Designing a minibinder for a bacterial cupin domain-containing protein

The target, a cupin domain-containing protein: MASAETKNFSSPDETREFKGKGRAEFLTVNGRPVSKGTFEPGWKWSVNLRPIAQTDSCQVEHLGYVISGRMRVVMDDGTQFEVGPDDLFALPPGHDAEVVGDETCVLVDFGQVGQYATPPAS

The starting binder: SSEEEIVRRARRMARRMRRLRREAVKRGMTGEDSARLFLMYMEFKRRVKESGNPEAEEIFRDFRENFVPFFFA

Every structure and binding outcome here is predicted, and nothing has been measured.

E32G/A35S/F72L is predicted to bind about as well as the starting binder. S35 adds a hydrogen bond to the backbone of target Q112, but L72 only grazes the pocket that phenylalanine filled around target F39, L107 and D109. Gain and loss may cancel, and the starting design remains the current lead.

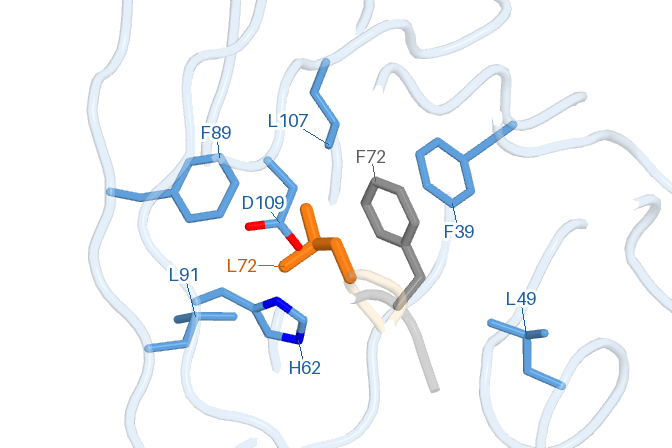
F72L near target F39, L107 and D109, with the old side chain gray, the new one orange and target residues blue. Throughout, dashed lines are the polar contacts of just the one model drawn; a bond that most other predictions lack is treated as absent in the text.

E32G/V68P/F72L outperforms the starting design in silico and becomes the current lead. In the binder's C-terminal loop, P68 contacts target A53 as well as I52, and L72 settles against target F18, F39 and L49. G32 forms a backbone hydrogen bond with target Q112. Proline may help by stiffening the loop, though it is not tested alone.

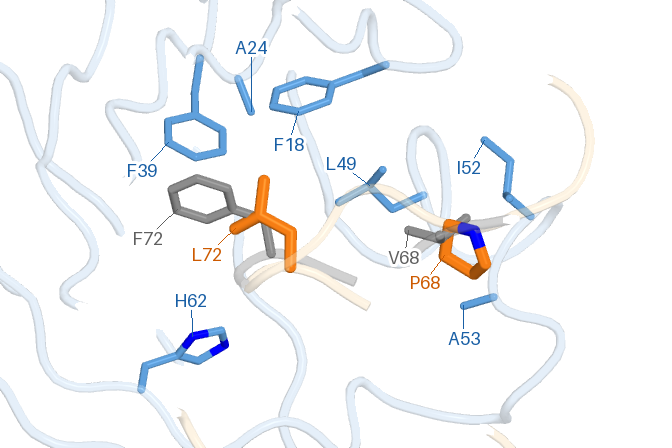
F72L and V68P among target F18, F39, L49, I52 and A53.

D33H/P68L/F71Y is predicted to bind worse than the current lead. F71 nestles among target F26, P33, V34, S35, D109 and G111, whereas Y71 leaves that pocket for target V60. L68 trades target A53 for L49, H33 makes no lasting contact, and the binder shifts. The pocket may lack room for tyrosine's hydroxyl.

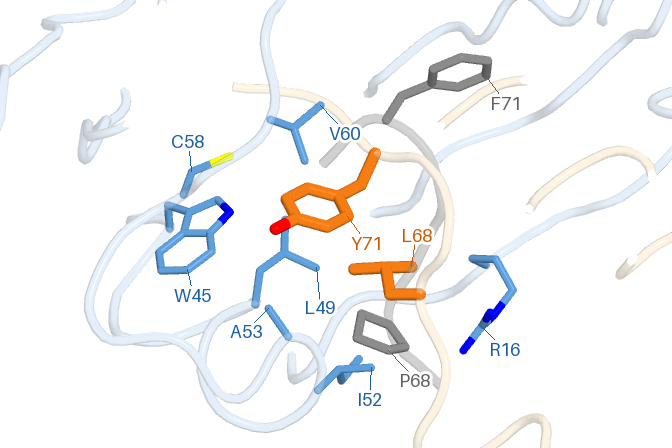
F71Y and P68L beside target L49, I52, A53 and V60.

G32A/S34D is predicted to impair binding. A32, in helix 2, loses the backbone hydrogen bond to target Q112, and binder R21 loses its bond to target A53. D34, like the serine before it, only brushes target V60. Glycine's small size or backbone freedom may matter at position 32.

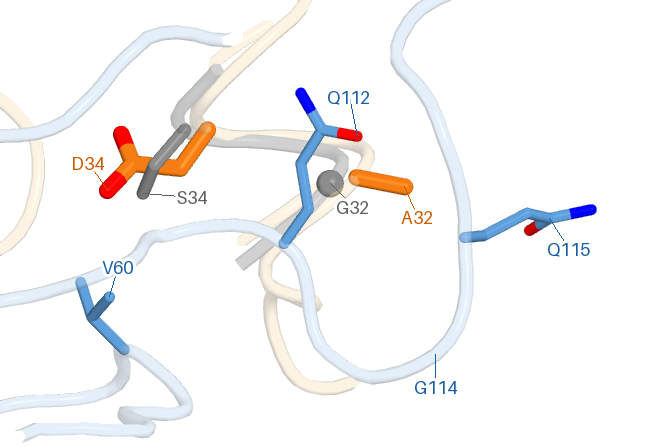
G32A and S34D near target V60, Q112 and Q115.

R21L/G32F underperforms in silico. Leucine cannot supply the side-chain hydrogen bond that R21, in helix 1, donates to the backbone of target A53. F32 gives up the bond to target Q112 and finds nothing in exchange. Either loss could be responsible.

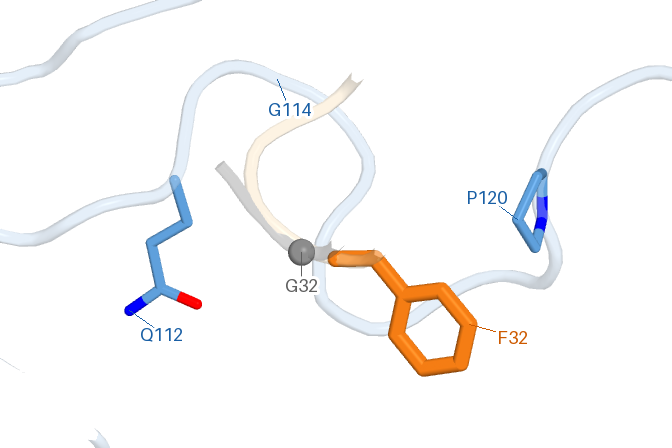
G32F near target Q112, G114 and P120.

Y41H/R64E is predicted to bind far more weakly. R64, in helix 3, forms a salt bridge with target E14 and a hydrogen bond to the target's T15 backbone. E64 loses both and sets a negative charge beside E14. H41 also drops tyrosine's hydrogen bond to that glutamate, and the binder moves. Both replacements plausibly undermine the same polar anchor.

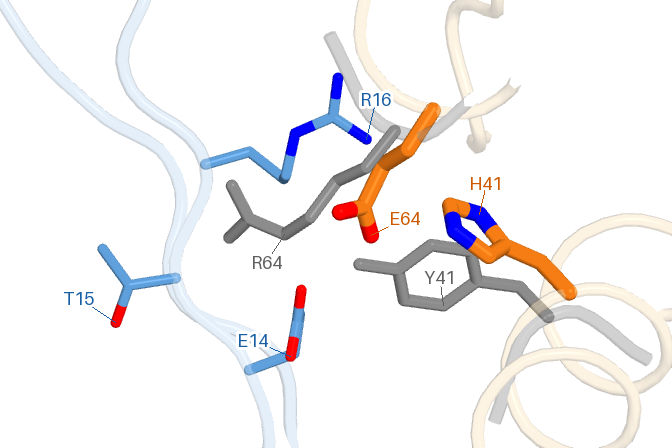
R64E and Y41H beside target E14, T15 and R16.

G28I/G32L is predicted to be very damaging. I28 gains contact with target P93, but its loop neighbor M29 loses a backbone hydrogen bond to target Q59, and L32 loses the one to target Q112. Bulky residues may distort the backbone leading into helix 2.

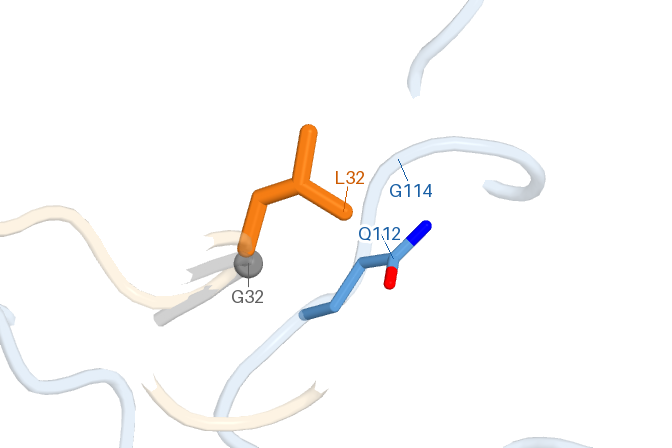
G32L next to target Q112 and G114.

R16I/D33I/R36Y underperforms by a wide margin in silico. None of these binder positions holds a lasting contact before or after, yet the binder shifts, parting V25 from target Q59 and M42 from target E14. The contacts do not reveal why, though replacing charged helix residues could affect the binder's own fold.

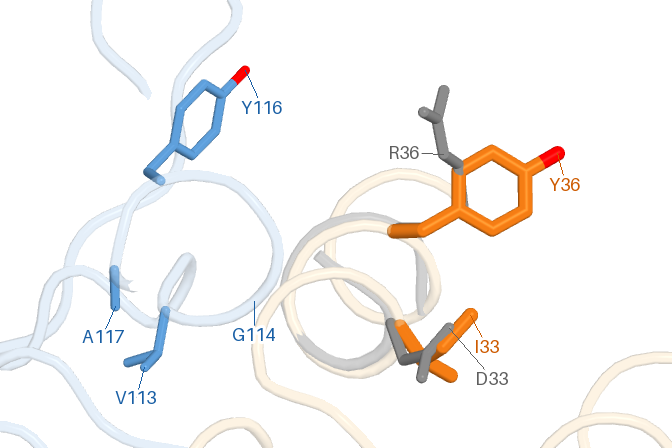
R36Y and D33I near target V113, G114, Y116 and A117.

R27F/R36V/K45M is predicted to bind far worse, and the complex cannot be modelled reliably. Of the residues replaced, only K45 engages the target, through a salt bridge to E14 that methionine cannot form. That is a likely contributor, but the other replacements may matter too.

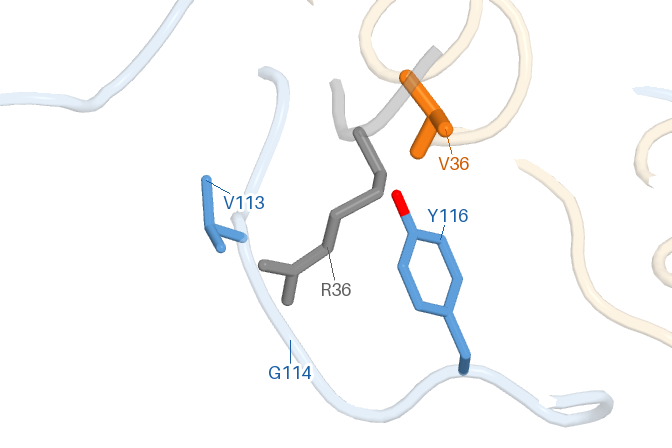
R36V laid onto the earlier design's pose, near target V113, G114 and Y116.

E23D/M42F is predicted to impair binding severely. Position 23 stays clear of the target, while F42 keeps methionine's contact with target E14 and adds D13. These contacts do not explain the drop. A rigid ring may suit this acidic patch poorly, or aspartate may weaken helix 1.

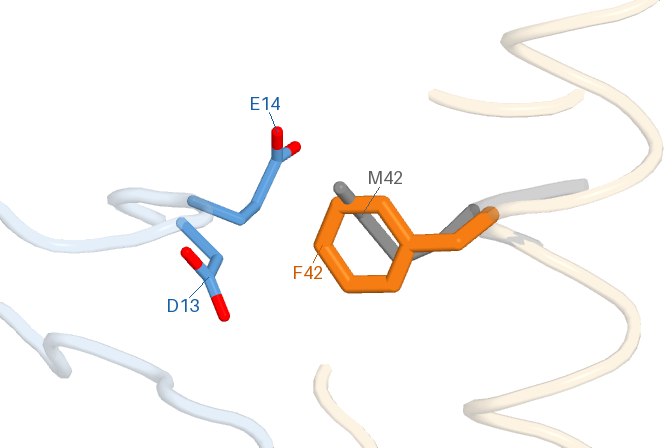
M42F against target D13 and E14.

M17I/F67I is predicted to improve binding and takes over as the current lead. Position 17 remains away from the target, and I67 keeps the backbone hydrogen bond to target R16. Binder F70 even loosens its contact with target F26, so the interface offers no clear explanation for the gain.

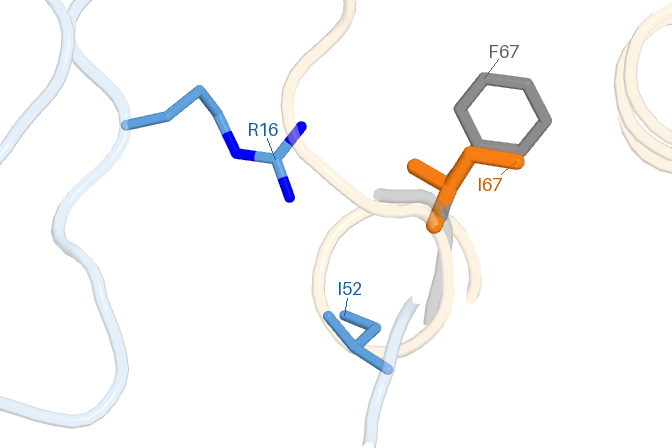
F67I near target R16 and I52.

A35S/L72F is predicted to bind more tightly and is carried forward as the current lead. Binder S35 keeps alanine's contact with target P33 and adds a hydrogen bond to the target's Q112 backbone. The restored F72 reaches target A24, S35, F39, L107 and D109, apparently filling the pocket better than leucine. This fits the earlier tie, in which serine's gain may have offset the loss of the ring.

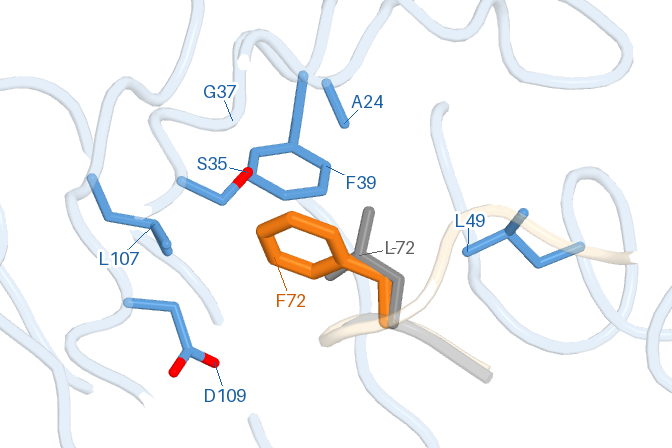
L72F among target A24, S35, F39, L107 and D109.

K45N/F70L/A73K is predicted to be highly damaging and yields no trustworthy model of the complex. F70 and A73 touch the target only lightly, whereas neutral asparagine cannot reproduce K45's salt bridge to target E14. The result echoes the mutant carrying K45M, although neither isolates the lysine.

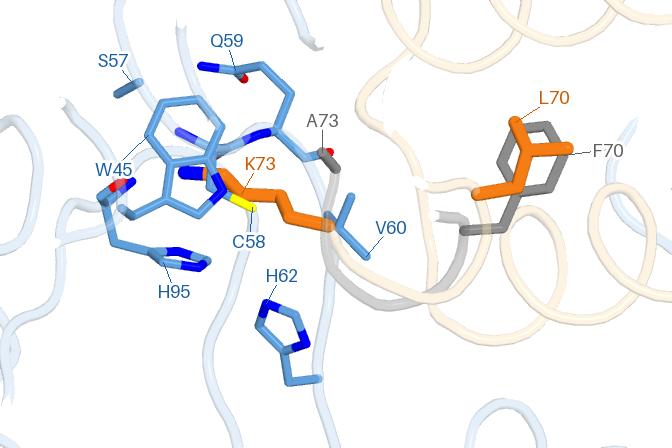
A73K and F70L laid onto the earlier design's pose, near target W45, V60 and H62.

D33I/L39I/R64W is predicted to bind much more weakly, with the binder's placement left uncertain. Tryptophan lacks the charge that pairs R64 with target E14, and branched isoleucine may alter the fit L39 has against target P33. D33I also appeared in an earlier poor mutant, so the cause remains open.

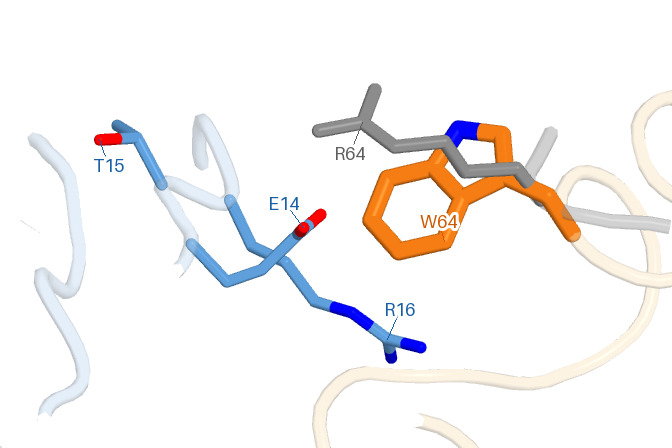
R64W near target E14, T15 and R16.

F38L/F71T underperforms in silico. L38 retains target F26 and P33 but no longer reaches target E14. T71 hydrogen-bonds to target S35 and keeps its backbone bond to target H62, yet vacates most of the pocket. A new polar contact seems poor compensation for the lost aromatic surface.

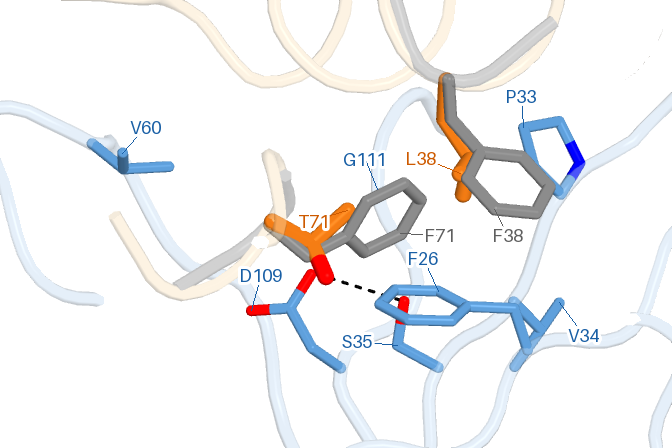
F71T and F38L near target F26, P33, S35 and D109.

F38P/Y41F is predicted to bind much worse, and no dependable binding mode emerges. Proline removes the ring lying against target E14, F26 and P33 and probably disrupts helix 2. F41 lacks the hydroxyl that tyrosine offers to target E14.

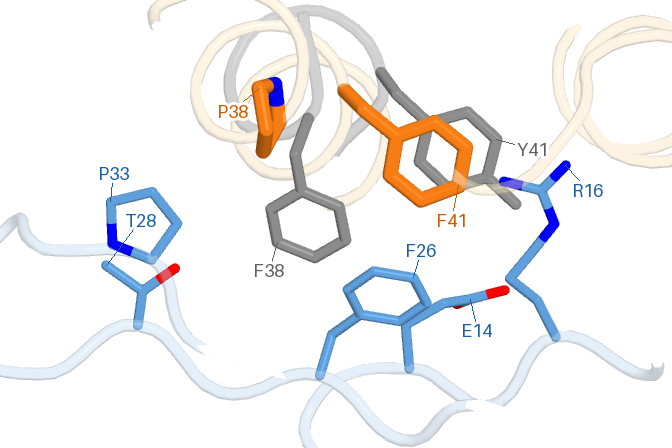
F38P and Y41F near target E14, F26 and P33.

P68L/P69V is predicted to impair binding heavily. The positions roughly exchange partners: L68 takes target R16, F18 and L49, while V69 takes target I52 and A53. Binder I67 loses its backbone bond to target R16, suggesting that the prolines hold this loop in register.

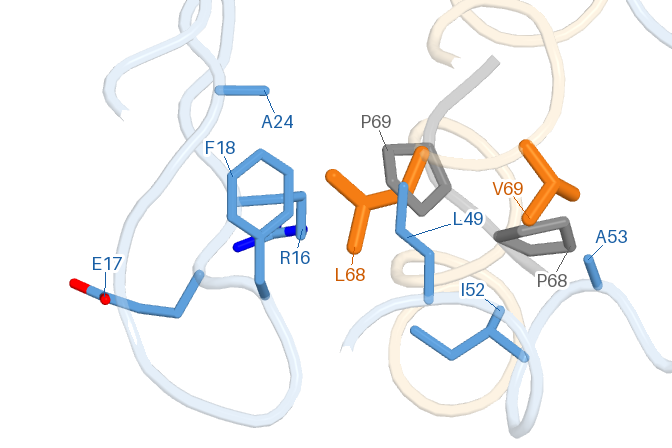
P68L and P69V among target R16, F18, L49, I52 and A53.

The best design carries M17I/E32G/A35S/F67I/V68P relative to the start, with F72 restored. It is predicted to bind far better than the starting binder, and its interface is modelled with confidence.

Its sequence: SSEEEIVRRARRMARRIRRLRREAVKRGMTGGDSSRLFLMYMEFKRRVKESGNPEAEEIFRDFRENIPPFFFA

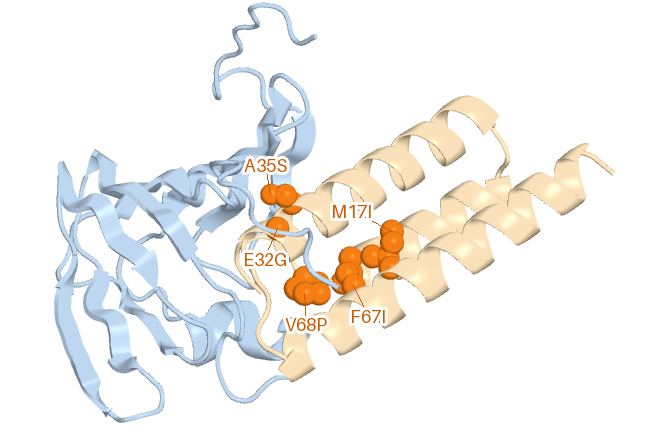
The final complex, with the target pale blue, the binder pale orange and side chains that differ from the start as orange spheres.

The predictions favor a binder that fills this target's pockets with phenylalanines: F71 against target F26, P33 and D109, and F72 against target A24, F39 and L107. Prolines at binder positions 68 and 69 appear to position that loop, while F38 covers target F26 and P33. Around target E14, the models prefer the positive charges of binder K45 and R64, the hydroxyl of Y41 and the flexible M42. Binder R21 and S35 supply hydrogen bonds to the target backbone at A53 and Q112, and M29 and G31 bond through their own backbones to the target's Q59–E61 stretch.

The predictions argue against alanine or bulky hydrophobic residues in place of binder G32, although its bond to target Q112 is not seen in every model. They also disfavor tyrosine or threonine at 71, proline at 38 and removing the positive charges beside target E14. Even positions without target contacts may not be free to change. Since every mutant combines replacements, each single-residue preference remains an inference.